# A minibinder against a DUF4157 domain-containing protein

A phenylalanine stands out on one helix of the target, offering its aromatic ring beside a run of nonpolar side chains. The target is a DUF4157 domain-containing protein from a Chitinophagaceae bacterium, and the binder is a helical minibinder of 84 residues. Every structure and binding outcome here is computed, and none is measured.

Target sequence: MKVRIKEKSIFAKLAAYNLKAQKMALVIGKTIHLHNATREEFLSNKKWVRHEITHVKQYQQKGFIRFILSYLMETFNMSYEFNRYELEAIKNERILDDVEFVD

Starting binder: NVNFADYEDDFKSFARRFVRLMKAGLAAGLIDLSLDEILDVLEAEATRFLDENPQRGLSDDEKAEFARILVRAVRERWEREERQ

Backbone model:
Amino acid sequence: MKVRIKEKSIFAKLAAYNLKAQKMALVIGKTIHLHNATREEFLSNKKWVRHEITHVKQYQQKGFIRFILSYLMETFNMSYEFNRYELEAIKNERILDDVEFVD
Amino acid sequence: NVNFADYEDDFKSFARRFVRLMKAGLAAGLIDLSLDEILDVLEAEATRFLDENPQRGLSDDEKAEFARILVRAVRERWEREERQ
């Protein structure tokens, strides 16, 4: 698993400000955002690394389930049926361009 | 006005395929979640999926019922396979 570290992140800085913390690590996707800590300082603290890697994995696992759900909903007959009604209405929005209204 | 009872076989088919793919993801190390955690995420993601498609014609109550039925079907299938 590839994980990036971004030092001096404004996102981690804002989180630190809101939580009144001097040091902050904030996970967004596969990037661990650091405030007031260097890459070397973070990586040397194995408990902190394992904590943040847990959040990266949680973020990925949610994405896996979201992908599988979306895939199965495409083939799920109910999704097809109520999608079909909406797609037909959208298609018909374009057809009305040929309508002329007279006084 | 959707009658979810008319889609019972579709919910069962979804559940069978979802359970199979989740167990494959667990075996491949792509997820590391308990069944209850998987179902919590599934319910939230199903609700999000239906909310992101407001033109699908389901009311909020129907969206919630859909998600509950989906979760129940997956749990029942998973527990049945654990007994085999």

Each trial alters the current lead, initially the starting binder, and only changes predicted to improve binding are carried forward.

## The first two helices and the loop between them

What does Leu21Asp in helix 1 do? It is predicted to weaken binding. Leu21 rests against the target's Ile68 and Leu72, whereas the variant cannot be placed reliably. Burying a carboxylate among these hydrocarbon side chains is probably costly.

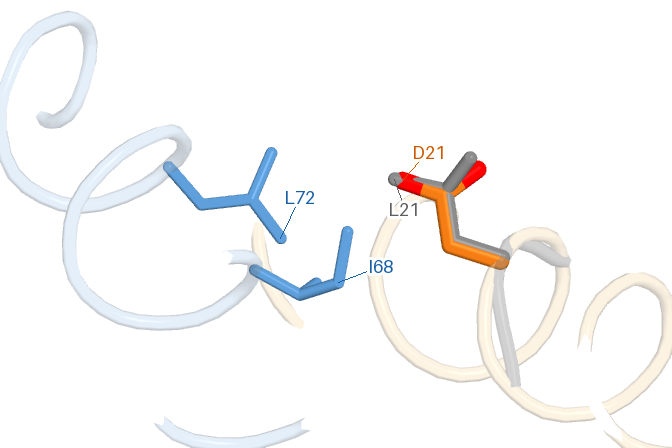
Leu21Asp overlaid on the earlier pose, with the old side chain gray, the new one orange, and target residues Ile68 and Leu72 blue. In every panel, a dashed line is a polar contact in that particular model; the discussion ignores those that don't recur across predictions.

How does Asp10Gln+Asp32Thr, in helix 1 and the following loop, fare? Predicted binding is about the same. Although the pose shifts, Gln10 lies against target Phe76 as Asp10 does, and position 32 still only grazes target Gln61.

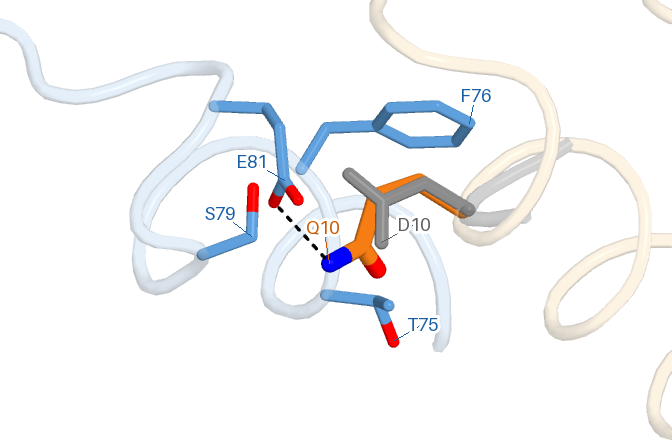
Asp10Gln near target Thr75, Phe76, Ser79 and Glu81, with the old binder overlaid on the new pose.

What follows from Glu45Leu in helix 2? Predicted binding is weaker. Glu45 forms salt bridges with the target's Lys62 and Arg66, which an uncharged leucine cannot do. That loss may explain why the variant finds no dependable pose.

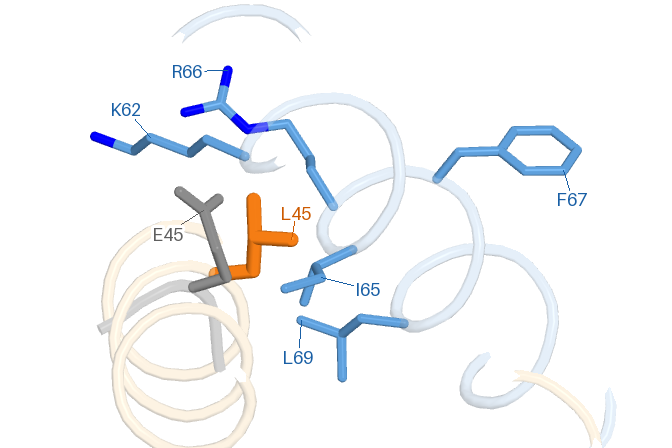
Glu45Leu overlaid on the earlier pose, near target Lys62, Arg66 and Leu69.

## Helix 2, the next loop and helix 3

What happens with Phe49Tyr+Gln55Arg, in helix 2 and the loop after it? The variant is predicted to bind far more tightly and becomes the current lead. Tyr49 keeps the phenylalanine's packing against target Ser70 and Met73 and adds a hydrogen bond to Glu74. Gln55 has no steady partner, but Arg55 forms a salt bridge with target Glu81.

Packing also shifts elsewhere: binder Phe14 gains target Phe76, for instance, while binder Leu21 loses target Leu72. Both new polar contacts plausibly help, but this trial cannot divide the credit.

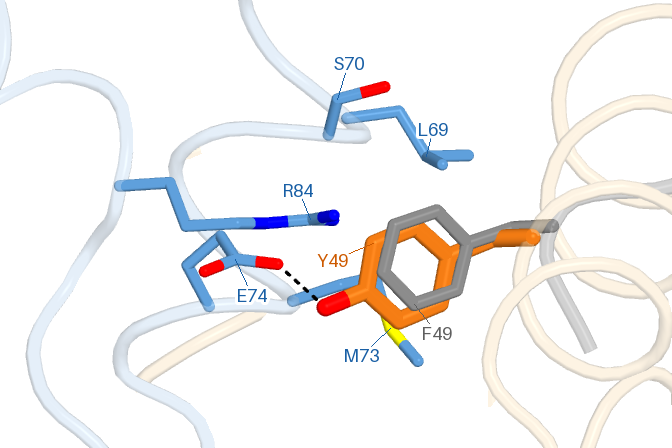
Phe49Tyr near target Ser70, Met73 and Glu74, with the old binder overlaid on the new pose.

Does Leu70Ile in helix 3 matter? Predicted binding is essentially unchanged. Leucine only brushes the target's Met73 and Phe76, and isoleucine brushes Met73, so little contact seems to be at stake.

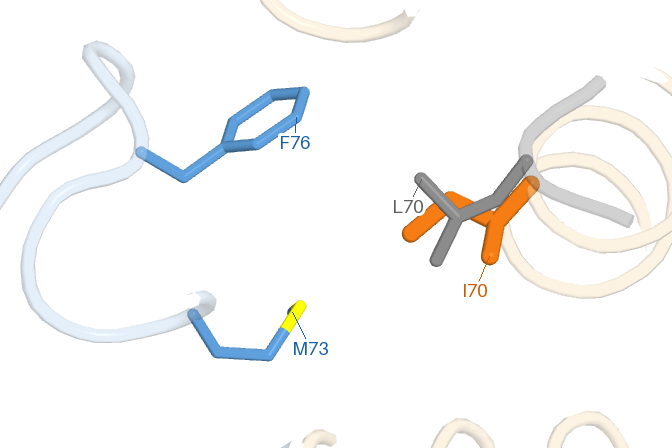
Leu70Ile beside target Met73 and Phe76.

What is the effect of Leu42Phe in helix 2? Predicted binding stays about level. Either side chain meets target Leu69. Binder Phe18 and Leu70 gain some packing, and binder Asp10 loses target Asn77, with no evident net effect.

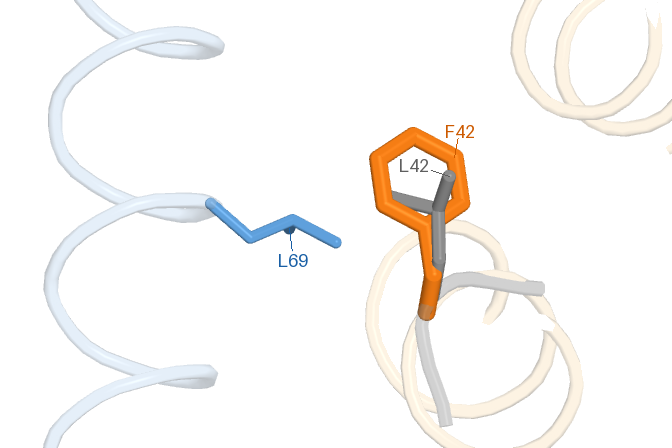
Leu42Phe beside target Leu69.

How does Tyr49Phe+Leu70Val, spanning helices 2 and 3, compare? Predicted binding is far weaker, and the binder's placement becomes uncertain. Phenylalanine lacks the hydroxyl for the hydrogen bond to target Glu74. This seems a likelier cause than shortening the peripheral Leu70, though the changes are not separated.

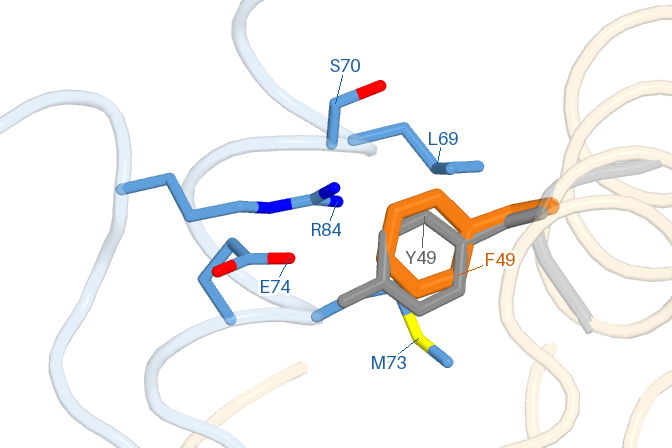
Tyr49Phe overlaid on the earlier pose, near target Ser70, Met73 and Glu74.

And Leu42Tyr+Tyr49Phe, both in helix 2? The pair is predicted to impair binding greatly. Tyr42 keeps the contact with target Leu69, while Phe49 lies against target Met73, Glu74 and Asn77 without the hydrogen bond. Binder Asn53 also loses its hydrogen bond to target Arg84. The two trials sharing Tyr49Phe point to the hydroxyl, although neither isolates it.

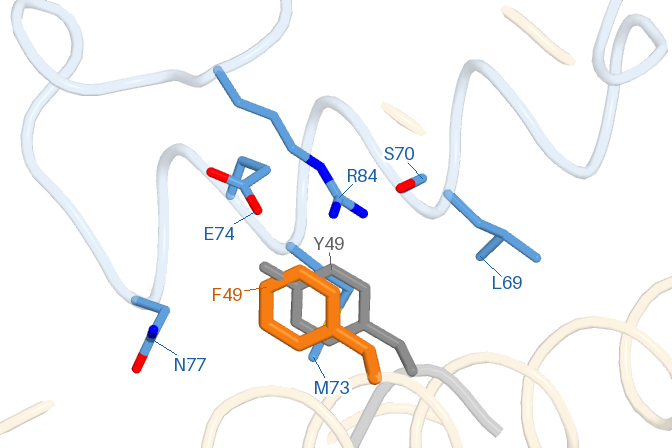
Tyr49Phe among target Met73, Glu74, Asn77 and Arg84.

What does Arg56Leu do in the loop after helix 2? The variant is predicted to bind much more weakly. Arg56 lies along target Met78 and Ser79 and hydrogen-bonds to the Met78 backbone. A leucine side chain cannot donate that bond, which may be why no convincing pose emerges.

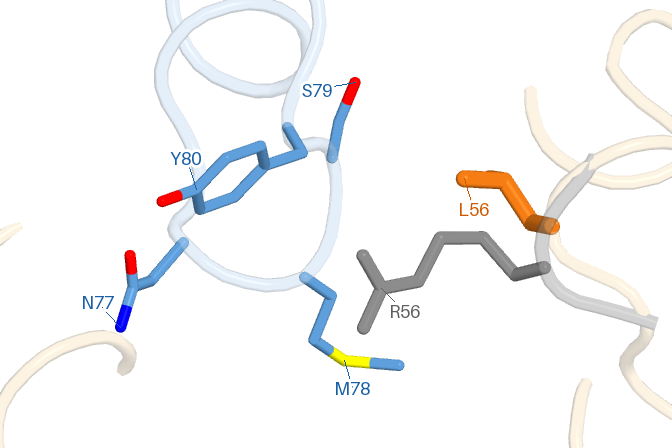
Arg56Leu overlaid on the earlier pose, near target Met78 and Ser79.

## Along the target from Arg66 to Asn77

What comes of Asp10Thr in helix 1? Predicted binding is far weaker. Threonine keeps target Phe76 but loses Asn77, and binder Phe66 loses target Met78. The contacts do not explain so large an effect: the Asn77 contact also disappears harmlessly with Leu42Phe, and glutamine at position 10 is tolerated in the earlier paired trial.

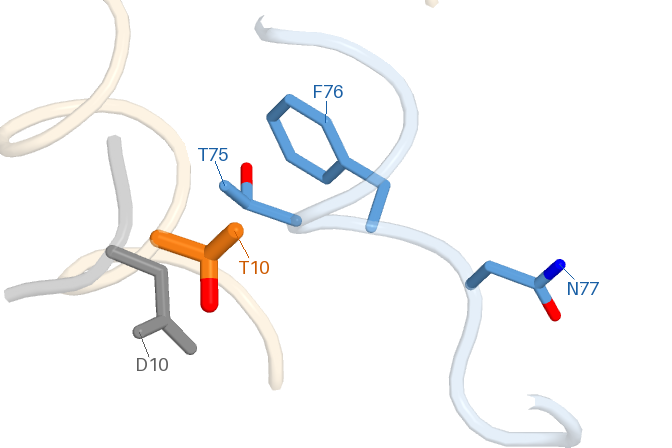
Asp10Thr beside target Thr75, Phe76 and Asn77.

How does helix 2 respond to Ala46Trp+Tyr49Asn? The pair is predicted to weaken binding. Ala46 scarcely reaches target Leu69, whereas Trp46 presses against Met73 and Phe76. Asn49 keeps target Met73 but gives up Ser70 and the hydrogen bond to Glu74. Tryptophan may partly offset the lost tyrosine, but other contacts shift too.

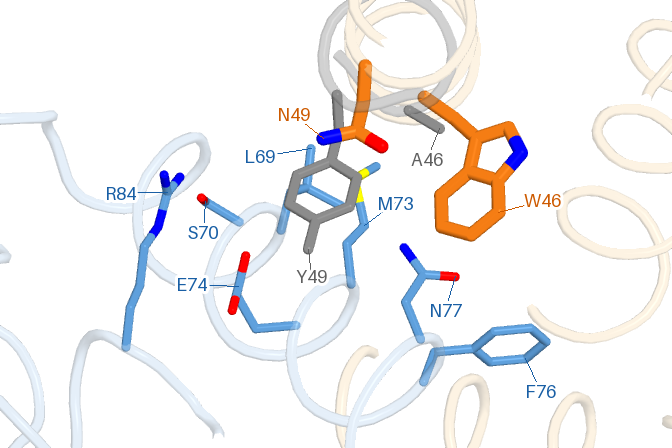
Ala46Trp+Tyr49Asn near target Leu69, Met73, Glu74 and Phe76.

What about Tyr49Arg alone? Predicted binding is much weaker, with no trustworthy pose. Arginine could in principle pair with target Glu74, but its flexible chain is probably a poor substitute for a ring lying on Ser70 and Met73.

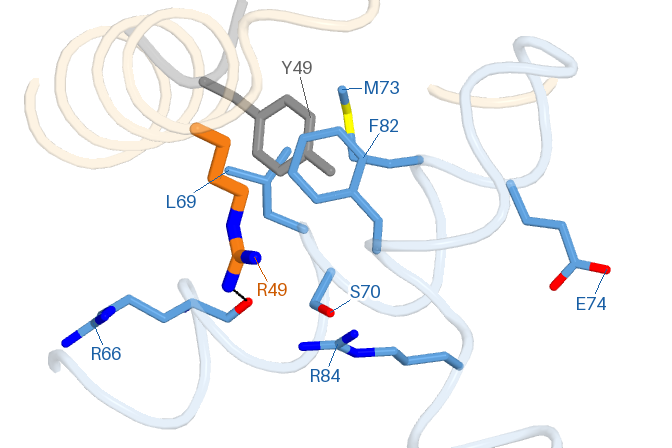
Tyr49Arg among target Ser70, Met73, Glu74 and Arg84.

Where does Glu45Trp in helix 2 lead? It is predicted to impair binding severely. Glu45 contacts target Leu69 and forms a salt bridge with Arg66, while the variant has no settled placement. Since leucine also fares poorly here, the negative charge seems to matter more than nonpolar bulk.

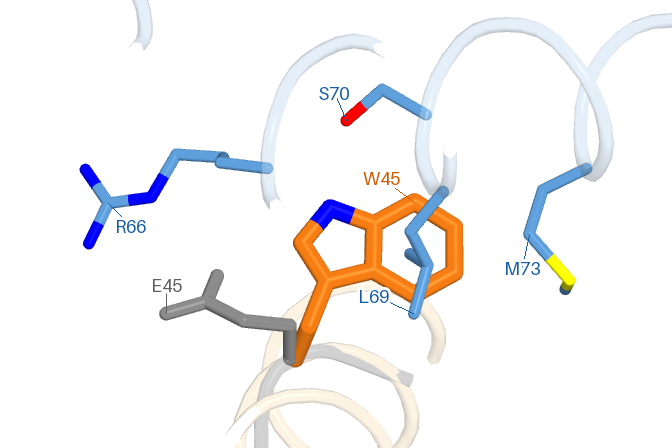
Glu45Trp overlaid on the earlier pose, near target Arg66 and Leu69.

How does Tyr49Ile fare? The variant is predicted to bind far more weakly and cannot be positioned with confidence. Isoleucine offers neither a flat ring for target Ser70 and Met73 nor a hydroxyl for Glu74. Together, the variants at position 49 suggest that both features count.

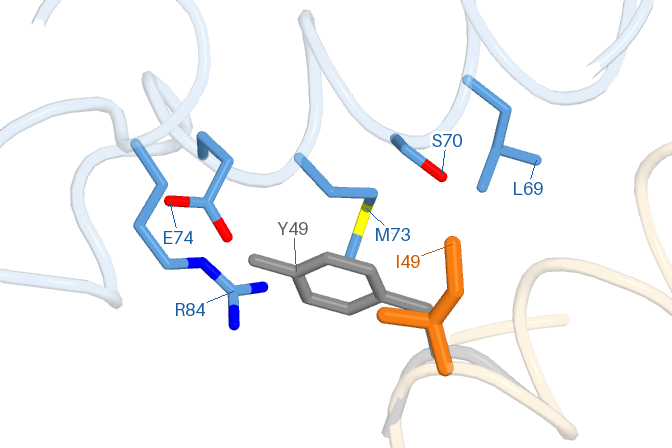
Tyr49Ile overlaid on the earlier pose, near target Ser70, Met73 and Glu74.

## The nonpolar surface around target Leu69 and Leu72

What does Arg17Ala in helix 1 do? It is predicted to strengthen binding and is carried into the current lead. Alanine touches target Leu72 just as arginine does, and binder Asp10 loses target Asn77. The contacts do not explain the gain, though removing a long, charged side chain from beside a nonpolar surface may help.

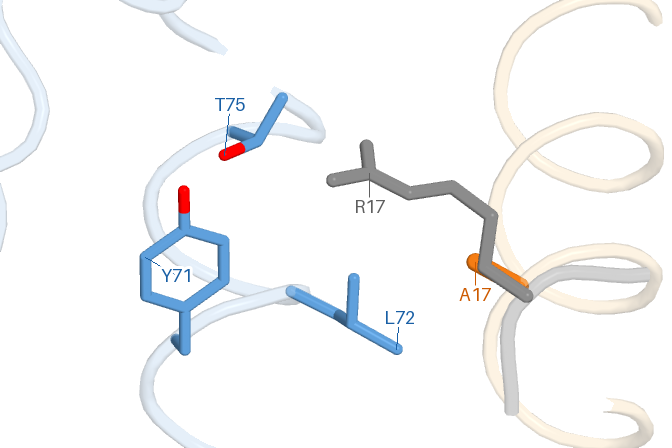
Arg17Ala beside target Tyr71, Leu72 and Thr75.

What follows from Phe14Asp, one turn away? Predicted binding is far weaker. Phe14 covers the target's Leu72, Met73 and Phe76, whereas aspartate only skims Leu72 and Phe76. The change probably leaves a gap and puts a charge where it has no partner.

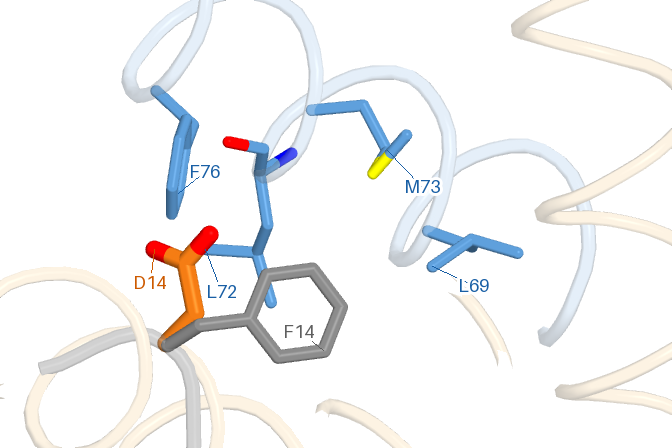
Phe14Asp among target Leu69, Leu72, Met73 and Phe76.

Does Leu42Ala in helix 2 make a difference? Predicted binding holds about steady, although alanine gives up most of the contact with target Leu69. With phenylalanine also neutral here, that contact appears to contribute little.

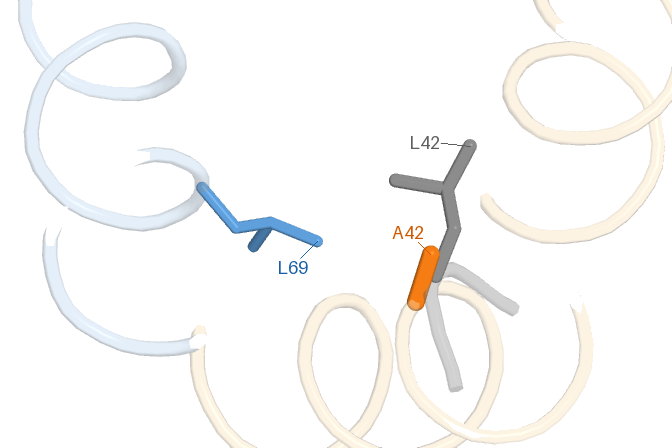
Leu42Ala beside target Leu69.

## Helix 1 and the target's N-terminal region

What is the result of Arg20Leu in helix 1? Predicted binding is stronger, and the variant becomes the current lead. Arg20 meets target Leu14, while leucine reaches both Leu14 and Ala15. Binder Arg16, Leu21 and Ala27 also gain contacts with target Asn18, Leu26 and Phe11, respectively. A nonpolar side chain probably lets the helix settle against this largely hydrophobic patch.

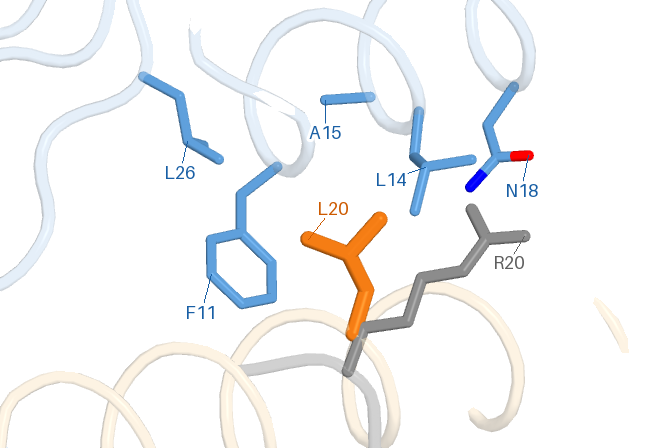
Arg20Leu among target Phe11, Leu14, Ala15, Asn18 and Leu26.

And Leu21Gln, next door? It is predicted to impair binding. Leu21 sits against target Leu26 and Ile68; glutamine keeps Ile68, loses Leu26 and hydrogen-bonds to target Tyr59. That bond apparently does not repay the burial of a polar group, in keeping with the aspartate result here.

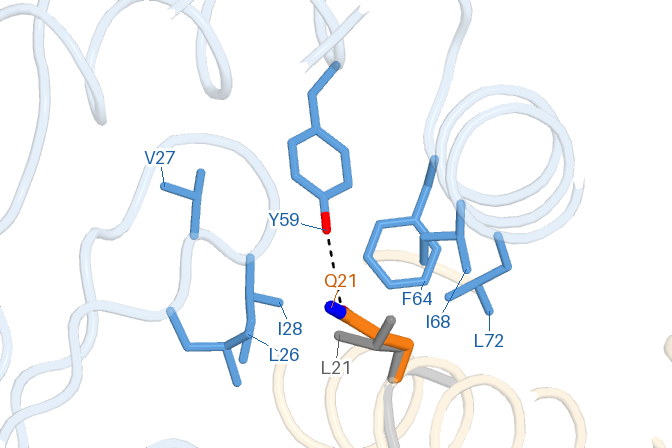
Leu21Gln among target Leu26, Tyr59 and Ile68.

## The whole interface

The best design carries Arg17Ala+Arg20Leu+Phe49Tyr+Gln55Arg. It is predicted to bind far more tightly than the starting binder, and its interface is modelled with confidence.

Final binder: NVNFADYEDDFKSFARAFVLLMKAGLAAGLIDLSLDEILDVLEAEATRYLDENPRRGLSDDEKAEFARILVRAVRERWEREERQ

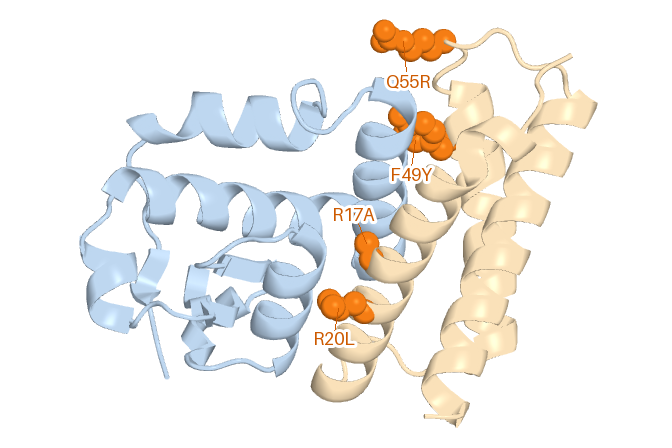
The final complex, with the target pale blue, the binder pale orange and the side chains that differ from the start as orange spheres.

The predictions favor a nonpolar face on binder helix 1: an aromatic ring at position 14 for target Leu72, Met73 and Phe76, alanine over arginine at 17, leucine at 20 for target Leu14 and Ala15, and leucine at 21 for target Leu26 and Ile68.

Beside that face they favor specific polar partners: glutamate at 45 for target Arg66, tyrosine at 49 for target Met73 and Glu74, and arginine at 56 near target Asn77 and Met78. Binder Arg55 is retained, but it is never tested alone and its salt bridge is absent from the final model. Binder positions 42 and 70 tolerate the single changes tried.

The predictions argue against aspartate at binder position 14, polar side chains at 21, nonpolar replacements at 45 or 56, giving up Tyr49, and, for reasons the contacts leave unclear, threonine at 10.